A minibinder and its variants against a ketosteroid isomerase-related protein

The starting design is a 63-residue minibinder that rests its second and third helices against a ketosteroid isomerase-related protein from Actinomycetes. All structures and binding outcomes here are computed predictions, not measurements.

Target sequence: MDAITWDAPDSDHPARRAARASMTAVSEGRKADWLDLFAPEALIEDPVGPSFLDPSGKGHRGREGTEAFWDDFISTIAGFRFAIADSFANGPCCANVATITTTTHDGATMTIDCVLIYTVDDGGLITSLRAHWEPDRAMATVTKA

Starting design: SEEIRKENEELKKEVAELKKKFAKTDSAFIKFLISISEYFIENQPSQNSLNVVKHLIKILREE

Here is the predicted structure of the unmutated complex.
């Protein structure tokens, strides 16, 4: 089963490649490969804050911040599926209209409707990931089979 | 409103009881639900956030 359903424009662009590579590494649990996608001073805002995941709203910055985001959040999720309904690439950026379905090790699911914006540098490394989603909407979808 | 505040105080009690019930849990999922419920009851409660907390409490009570 393909963890990424890309029902959107998919023409080649460095930020779109980075977005897809990030989603792939996350879905496959490949931490080292995922970390290698980010520039040394990259900033992750997921969700763009403040939020329960990031009360200050300042995001996860740099190598330490990127690794903490994986260790504190990504690693706790048993499965990710990404459905990309639309994708817009301009300049160094790609904005993706997405639905993320997460499954916990306890068998619960949560659906996150979001916009995921990736910005890359000249070498194609992610300098910014901004994920726009509303925690109250996402948490309302939590179910356990 | 005052109704939201009163209901939020009741939900705080329920969350505290569930936190105590699950104090020694190894489940990341249960810890996550409790943490989020605490966040919503402490940060400018609204009818939407109260509805979310009620939803999460229902899930926790089934554990």
């Amino acid at each position: 089963m393909d963890a990424i359903t890309w029902d959107a424009p998919d023409s080649d662009h460095p930020a779109r490649r980075a977005a897809r590579a990030s989603m792939t590494a996350v879905s496959e649990g490949r931490k080292a490969d995922w970390l290698d996608l980010f520039a040394p001073e990259a900033l992750i805002e997921d969700p763009v804050g403040p939020s329960f995941l990031d009360p200050s709203g300042k995001g996860h910055r740099g190598r330490e911040g990127t690794e903490a985001f994986w260790d504190d959040f990504i690693s706790t999720i048993a499965g990710f599926r990404f459905a990309i309904a639309d994708s817009f690439a301009n300049g160094p950026c790609c904005a993706n209209v997405a639905t993320i379905t997460t499954t916990t090790h306890d068998g619960a699911t949560m659906t996150i409707d979001c916009v995921l914006i990736y910005t890359v540098d000249d070498g194609g490394l992610i300098t910014s990931l901004r994920a726009h989603w509303e925690p109250d909407r996402a948490m309302a979808t939590v179910t356990k089979a | 409103s005052e109704e939201i505040r009163k209901e939020n105080e009741e939900l705080k009690k329920e969350v505290a009881e569930l936190k105590k019930k699950f104090a020694k849990t190894d489940s990341a999922f249960i810890k996550f639900l409790i943490s989020i419920s605490e966040y919503f009851i402490e940060n400018q409660p609204s009818q939407n956030s109260l509805n979310v907390v009620k939803h999460l409490i229902k899930i926790l009570r089934e554990e």

On the binder's second helix, Phe29 lies against target Asp106, Ala108 and Val142. Binder Phe32, Ile36 and Tyr39 gather around target Phe52, the first two also reaching Met139, while binder Phe40 meets target Pro135 and Asp136. The third helix lays Val52, His55, Leu56 and Ile59 along the target from Asp136 to Val142. Each mutant is made from, and compared with, the working design, meaning the best so far. All swaps are in the binder.

1. Q: How do serine 27 to asparagine and histidine 55 to methionine affect binding strength? A: Predicted strength decreases. Loop residue Ser27 hydrogen-bonds to target Asp106, and third-helix His55 to the target backbone at Ala140 and Val142. Methionine cannot donate such side-chain bonds, but the mutant has no reliable pose, and either swap could be responsible. Neither is kept.

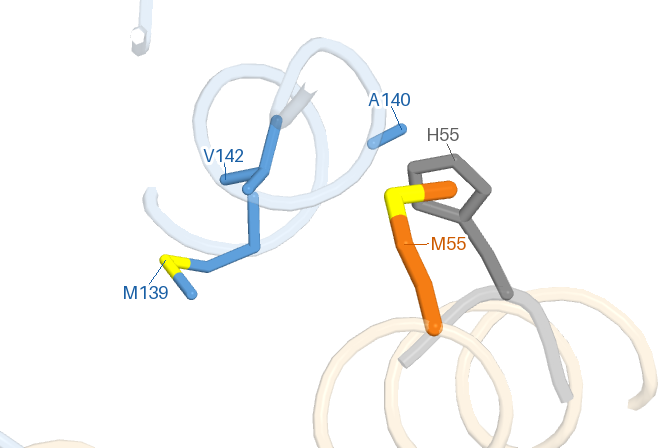
Histidine 55 to methionine, with the old side chain gray, the new one orange, and target Met139, Ala140 and Val142 blue. Dashes in these pictures mark polar contacts in a single prediction; the text counts only contacts that most of the models share.

2. Q: Do alanine 28 to proline and isoleucine 36 to alanine improve recognition of the target? A: Yes, predicted recognition improves. On the second helix, Pro28 meets target Thr76, where alanine has no steady partner. Ala36 retains isoleucine's contacts with target Phe52 and Met139, and binder Phe40 now reaches Met139 too. A smaller residue may let the helix settle closer, though the swaps' effects cannot be separated. Both are kept.

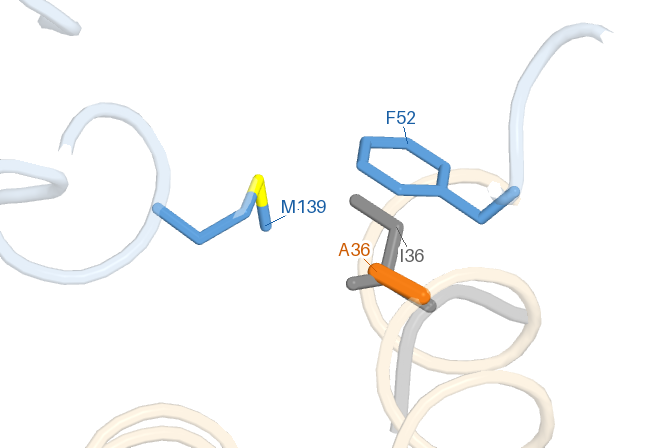
Isoleucine 36 to alanine, beside target Phe52 and Met139.

3. Q: True or false: the histidine 55 to valine mutant binds less tightly than the working design. A: True, it is predicted to bind far less tightly. His55 rests on target Ala140 and hydrogen-bonds to the backbone of Val142. Short, nonpolar valine cannot supply that bond, which may explain why the mutant finds no convincing placement. Histidine stays.

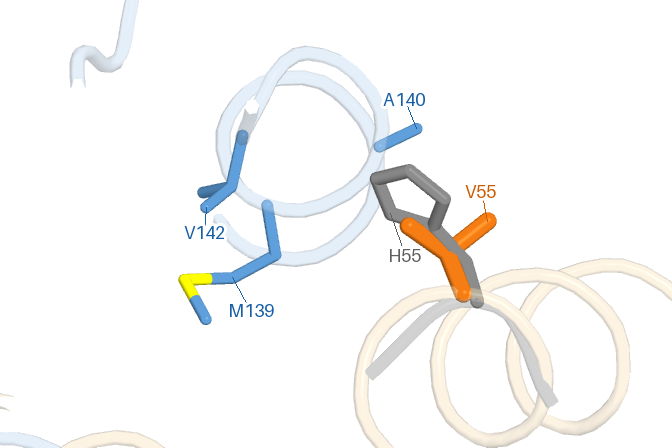
Histidine 55 to valine, with target Met139, Ala140 and Val142.

4. Q: Does phenylalanine 40 to tyrosine make a better or a worse binder? A: A worse one, by prediction. Second-helix Phe40 lies against target Pro135, Asp136 and Met139. Tyrosine adds hydrogen bonds to Asp136 but leaves the other two, while binder Ala36 loses target Met139 and binder Tyr39 loses target Ser51. The new bonds apparently do not repay the lost packing, so phenylalanine stays.

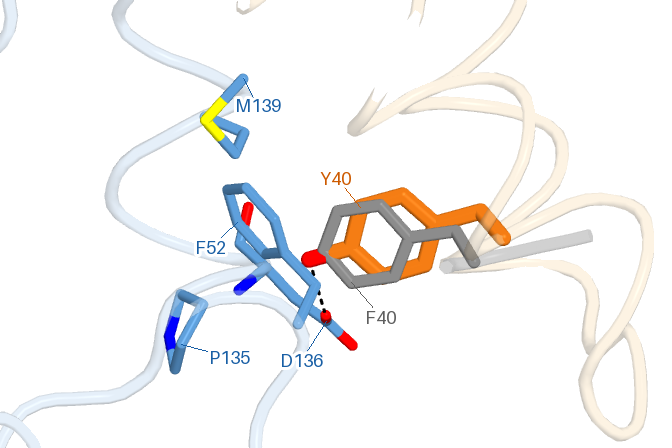
Phenylalanine 40 to tyrosine, among target Phe52, Pro135, Asp136 and Met139.

5. Q: What does tyrosine 39 to tryptophan do to binding strength? A: Computed strength increases. From the second helix, Tyr39 touches Ser51 and Phe52 in a target loop. Tryptophan keeps both and adds Pro50 and Pro55 of that loop. Its broader ring system probably suits the nonpolar proline faces. Trp39 joins the working design.

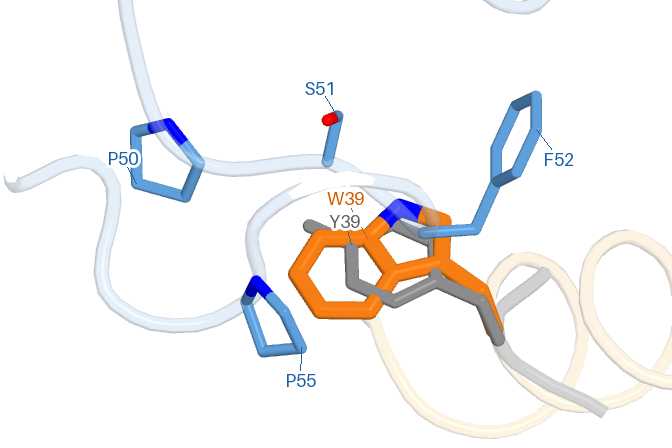
Tyrosine 39 to tryptophan, with target Pro50, Ser51, Phe52 and Pro55.

6. Q: Do proline 28 to aspartate and serine 35 to alanine improve recognition? A: Yes, modelled recognition improves. Pro28 now only grazes target Thr76, whereas Asp28 sits against it. Binder position 35 brushes target Phe52 before and after. Alanine generally favors helices, and aspartate suits a helix's beginning, so either might steady the second helix. Both carry forward.

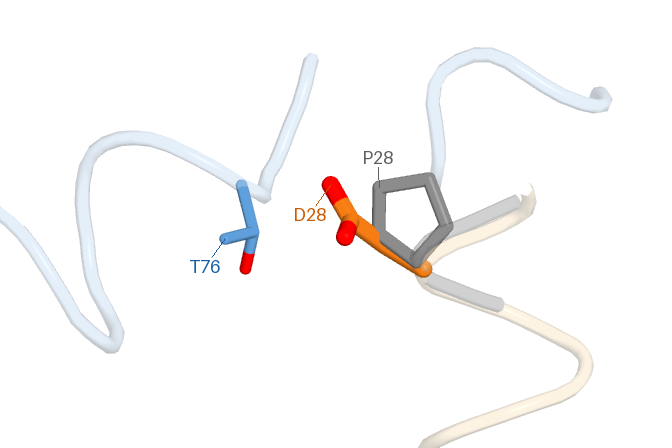
Proline 28 to aspartate, next to target Thr76.

7. Q: True or false: tryptophan 39 to phenylalanine loosens binding. A: True, predicted binding is weaker. Phenylalanine still covers target Pro50, Ser51 and Phe52 but misses target Pro55, as tyrosine does. This suggests that tryptophan's reach across the loop matters. Trp39 remains.

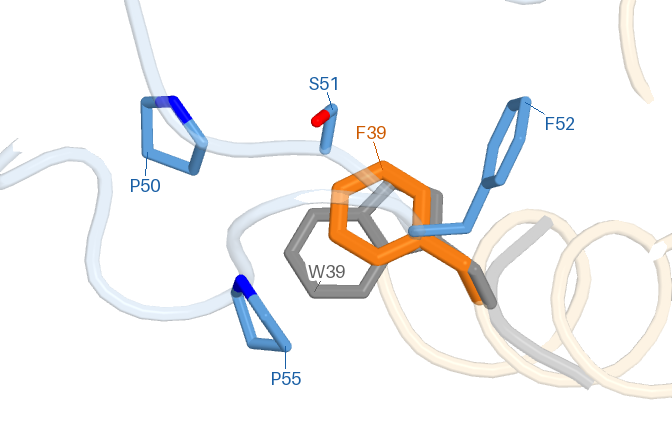
Tryptophan 39 to phenylalanine, beside target Pro50, Ser51, Phe52 and Pro55.

8. Q: Is the binder better or worse with phenylalanine 29 to isoleucine and phenylalanine 32 to aspartate? A: Far worse, as predicted, with no trustworthy pose. On the second helix, Phe29 nestles among target Thr104, Asp106, Ala108 and Val142, while Phe32 skims target Phe52 and Met139. Losing the first ring and placing a charge by nonpolar residues could each hurt. Both swaps are dropped.

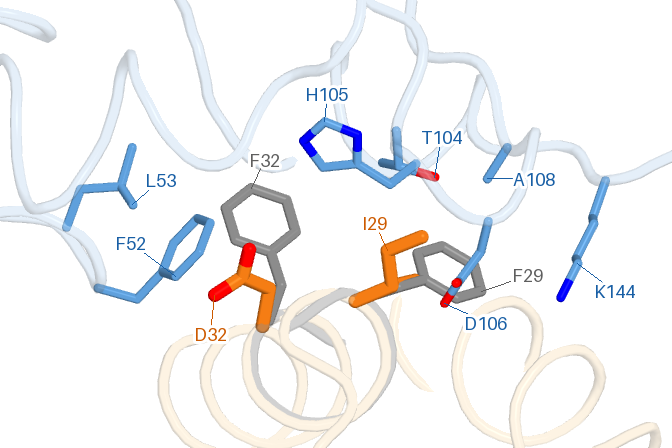
Phenylalanine 29 to isoleucine and phenylalanine 32 to aspartate, laid onto the earlier design's pose near target Phe52, Thr104, Asp106 and Ala108.

9. Q: What is the impact of phenylalanine 32 to methionine? A: Predicted binding strength increases. The ring makes only glancing contact with target Phe52 and Met139, whereas Met32 settles against Met139. A flexible, nonpolar chain probably fits this spot more easily than a rigid ring. Met32 is kept.

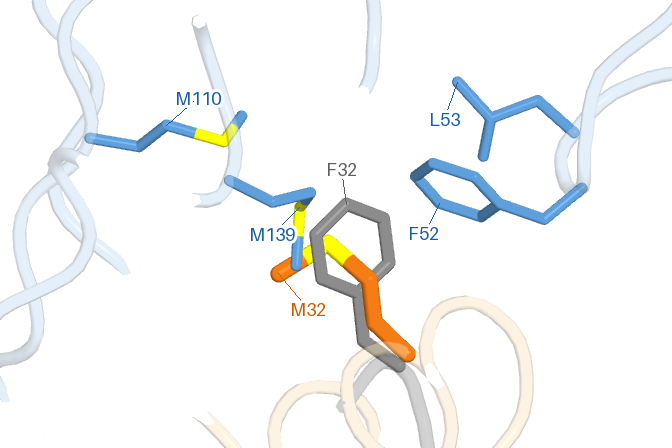
Phenylalanine 32 to methionine, with target Phe52, Leu53, Met110 and Met139.

10. Q: Do alanine 36 to phenylalanine and glutamate 63 to glutamine improve recognition? A: No, predicted recognition worsens sharply. Phe36 adds target Pro135 and Asp136 to alanine's contacts, but binder Phe40 loses target Met139 and binder His55 loses its bond to target Ala140, suggesting crowding. At the binder's tail, the salt bridge to target Lys144 becomes a hydrogen bond. Either change may contribute, and neither swap stays.

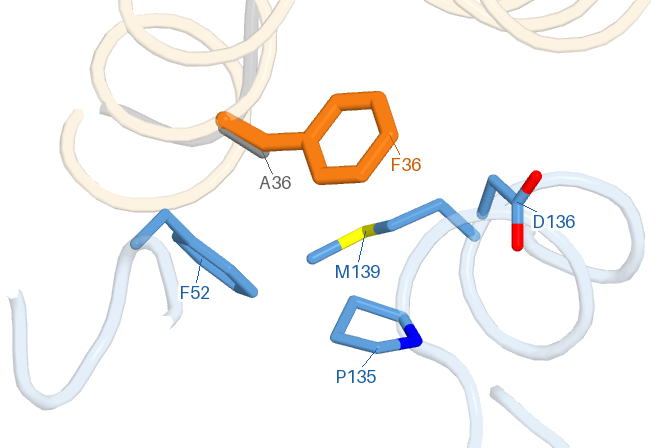
Alanine 36 to phenylalanine, among target Phe52, Pro135, Asp136 and Met139.

11. Q: True or false: serine 27 to histidine with valine 52 to tyrosine weakens binding. A: True, modelled binding is much weaker. Ser27 bonds to target Asp106, and the binder's third-helix Val52 fits against target Asp136, Met139 and Ala140. Both replacements are bulkier and may not fit, but no dependable pose shows which matters. Both are set aside.

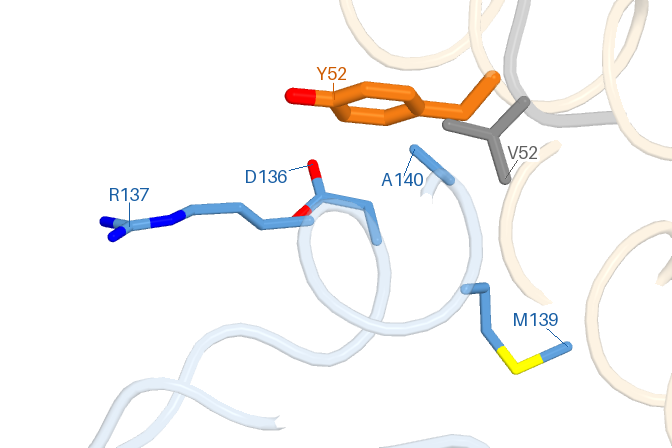
Valine 52 to tyrosine, near target Asp136, Arg137, Met139 and Ala140.

12. Q: Does tryptophan 39 to lysine give a better or a worse binder? A: A far worse one, in the prediction. Of the target loop that tryptophan covers, lysine touches only Phe52. Binder Val52 also loses target Met139 and Ala140, although binder Met32 gains target Phe52. A slim, charged chain seems a poor substitute for a broad ring. Trp39 stays.

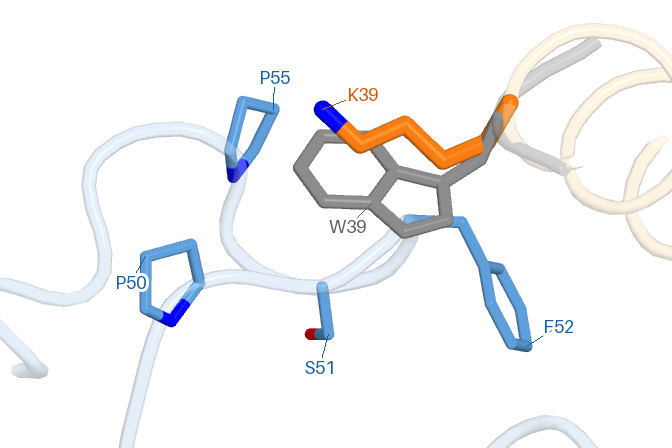
Tryptophan 39 to lysine, with target Pro50, Ser51, Phe52 and Pro55.

13. Q: How do glutamine 47 to arginine and histidine 55 to lysine, both on the third helix, affect binding strength? A: Predicted strength is about the same. Position 47 has no lasting target contact either way. Lys55 preserves the backbone bonds to target Ala140 and Val142, suggesting that it supplies the donor that methionine and valine lack. Its packing on Ala140 is lost, as is binder Ile59's on Val142, while binder Gln44 and Ser49 gain bonds to target Asp136. The working design is unchanged.

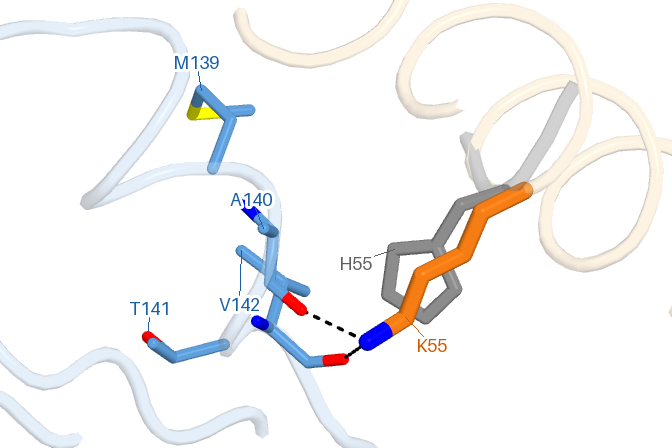
Histidine 55 to lysine, alongside target Met139, Ala140, Thr141 and Val142.

14. Q: Do alanine 35 to valine and alanine 36 to tryptophan improve recognition? A: No, computed recognition is far worse, and the placement is uncertain. Ala35 lightly touches target Phe52, while Ala36 faces both Phe52 and Met139. Tryptophan may be too large there, and valine is less favorable in a helix. Both alanines remain.

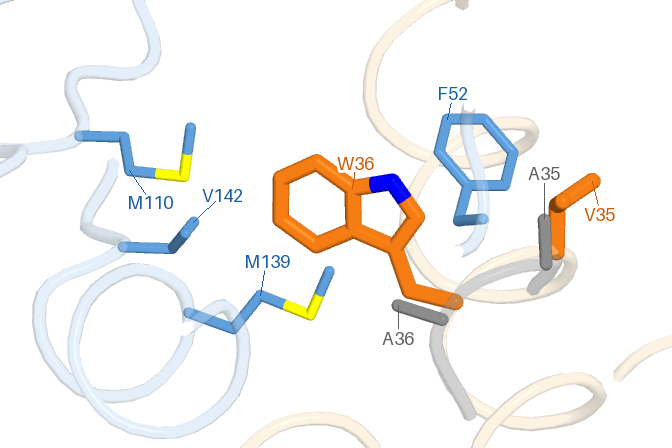
Alanine 36 to tryptophan and alanine 35 to valine, with target Phe52, Met110, Met139 and Val142.

15. Q: True or false: serine 46 to asparagine with leucine 56 to histidine binds less tightly. A: True, according to the prediction. Loop position 46 has no steady target partner in either form. On the third helix, His56 keeps leucine's contact with target Met139 and bonds to its backbone, but neighboring His55 loses its bond to target Ala140. Other contacts are gained, so the contacts do not clearly explain the decline. Neither swap is kept.

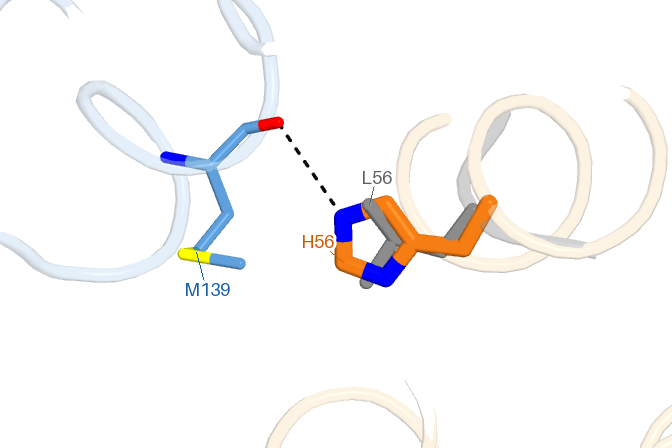
Leucine 56 to histidine, next to target Met139.

16. Q: Do alanine 36 to proline and phenylalanine 40 to valine make a better or a worse binder? A: A much worse one is predicted. Pro36 retains target Phe52 and Met139, but proline can distort a helix. Val40 gives up target Pro135 and Met139 and scarcely reaches Asp136, and binder Met32 also loses Met139. Distortion and lost packing could both contribute. Both swaps are discarded.

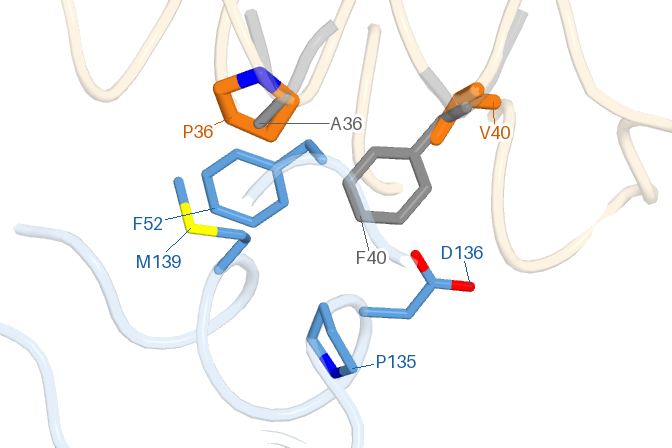
Phenylalanine 40 to valine and alanine 36 to proline, among target Phe52, Pro135, Asp136 and Met139.

17. Q: What does aspartate 28 to asparagine do to binding strength? A: Predicted strength is essentially unaffected. Both side chains rest against target Thr76 from the start of the second helix, so the negative charge appears dispensable. Asp28 stays.

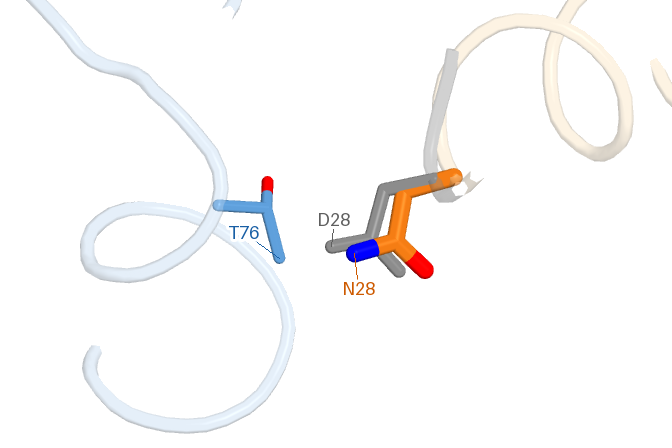
Aspartate 28 to asparagine, beside target Thr76.

18. Q: Does phenylalanine 29 to lysine improve recognition? A: No, modelled recognition worsens greatly. Lys29 still touches target Asp106 and Ala108 but loses Thr104 and Val142. The binder backbone gains bonds to Asp106, and the salt bridge with target Lys144 shifts from binder Glu63 to Glu62. These polar contacts seemingly cannot replace the ring's packing. Phe29 remains.

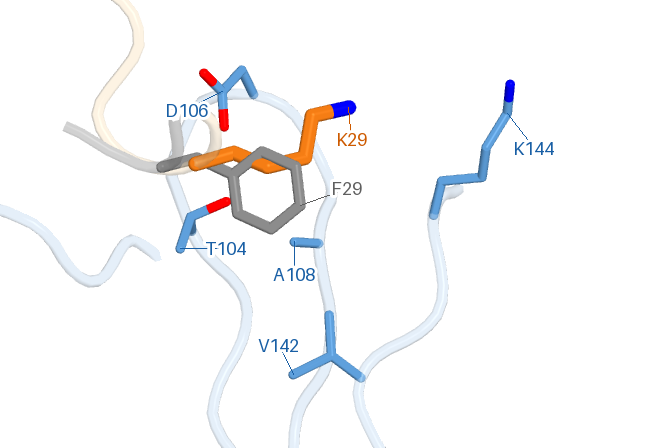
Phenylalanine 29 to lysine, with target Thr104, Asp106, Ala108, Val142 and Lys144.

The best design overall is mutant 9, which differs from the start by Asp28, Met32, Ala35, Ala36 and Trp39. It is predicted to bind far better than the starting design, with a confidently modelled interface.

Final design: SEEIRKENEELKKEVAELKKKFAKTDSDFIKMLIAASEWFIENQPSQNSLNVVKHLIKILREE

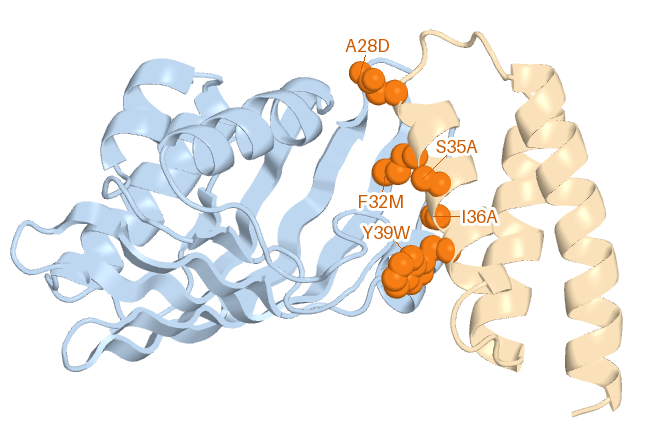
The whole final complex, with the target pale blue, the binder pale orange, and side chains that differ from the start as orange spheres.

Against this target, the predictions favor a largely nonpolar second-helix face with well-matched sizes. They prefer Phe29 at the target patch around Ala108 and Val142, Trp39 across the target loop from Pro50 to Pro55, and Phe40 against target Pro135 and Met139. Between these rings, they favor flexible methionine at 32 and apparently small alanine at 36, though position 36 is only ever changed alongside another.

On the third helix, the predictions favor a side chain at 55 that can donate hydrogen bonds to the target backbone, with nonpolar Val52, Leu56 and Ile59 nearby. Binder Ser27 and Glu63 provide polar links to target Asp106 and Lys144, although their separate value is untested, and binder position 28 accepts aspartate or asparagine. The predictions disfavor lysine at 29 or 39, smaller rings at 39, tyrosine at 40 and valine at 55. Paired swaps warn, less certainly, against charge at 32, bulk or proline at 36, a large ring at 52 and histidine at 56.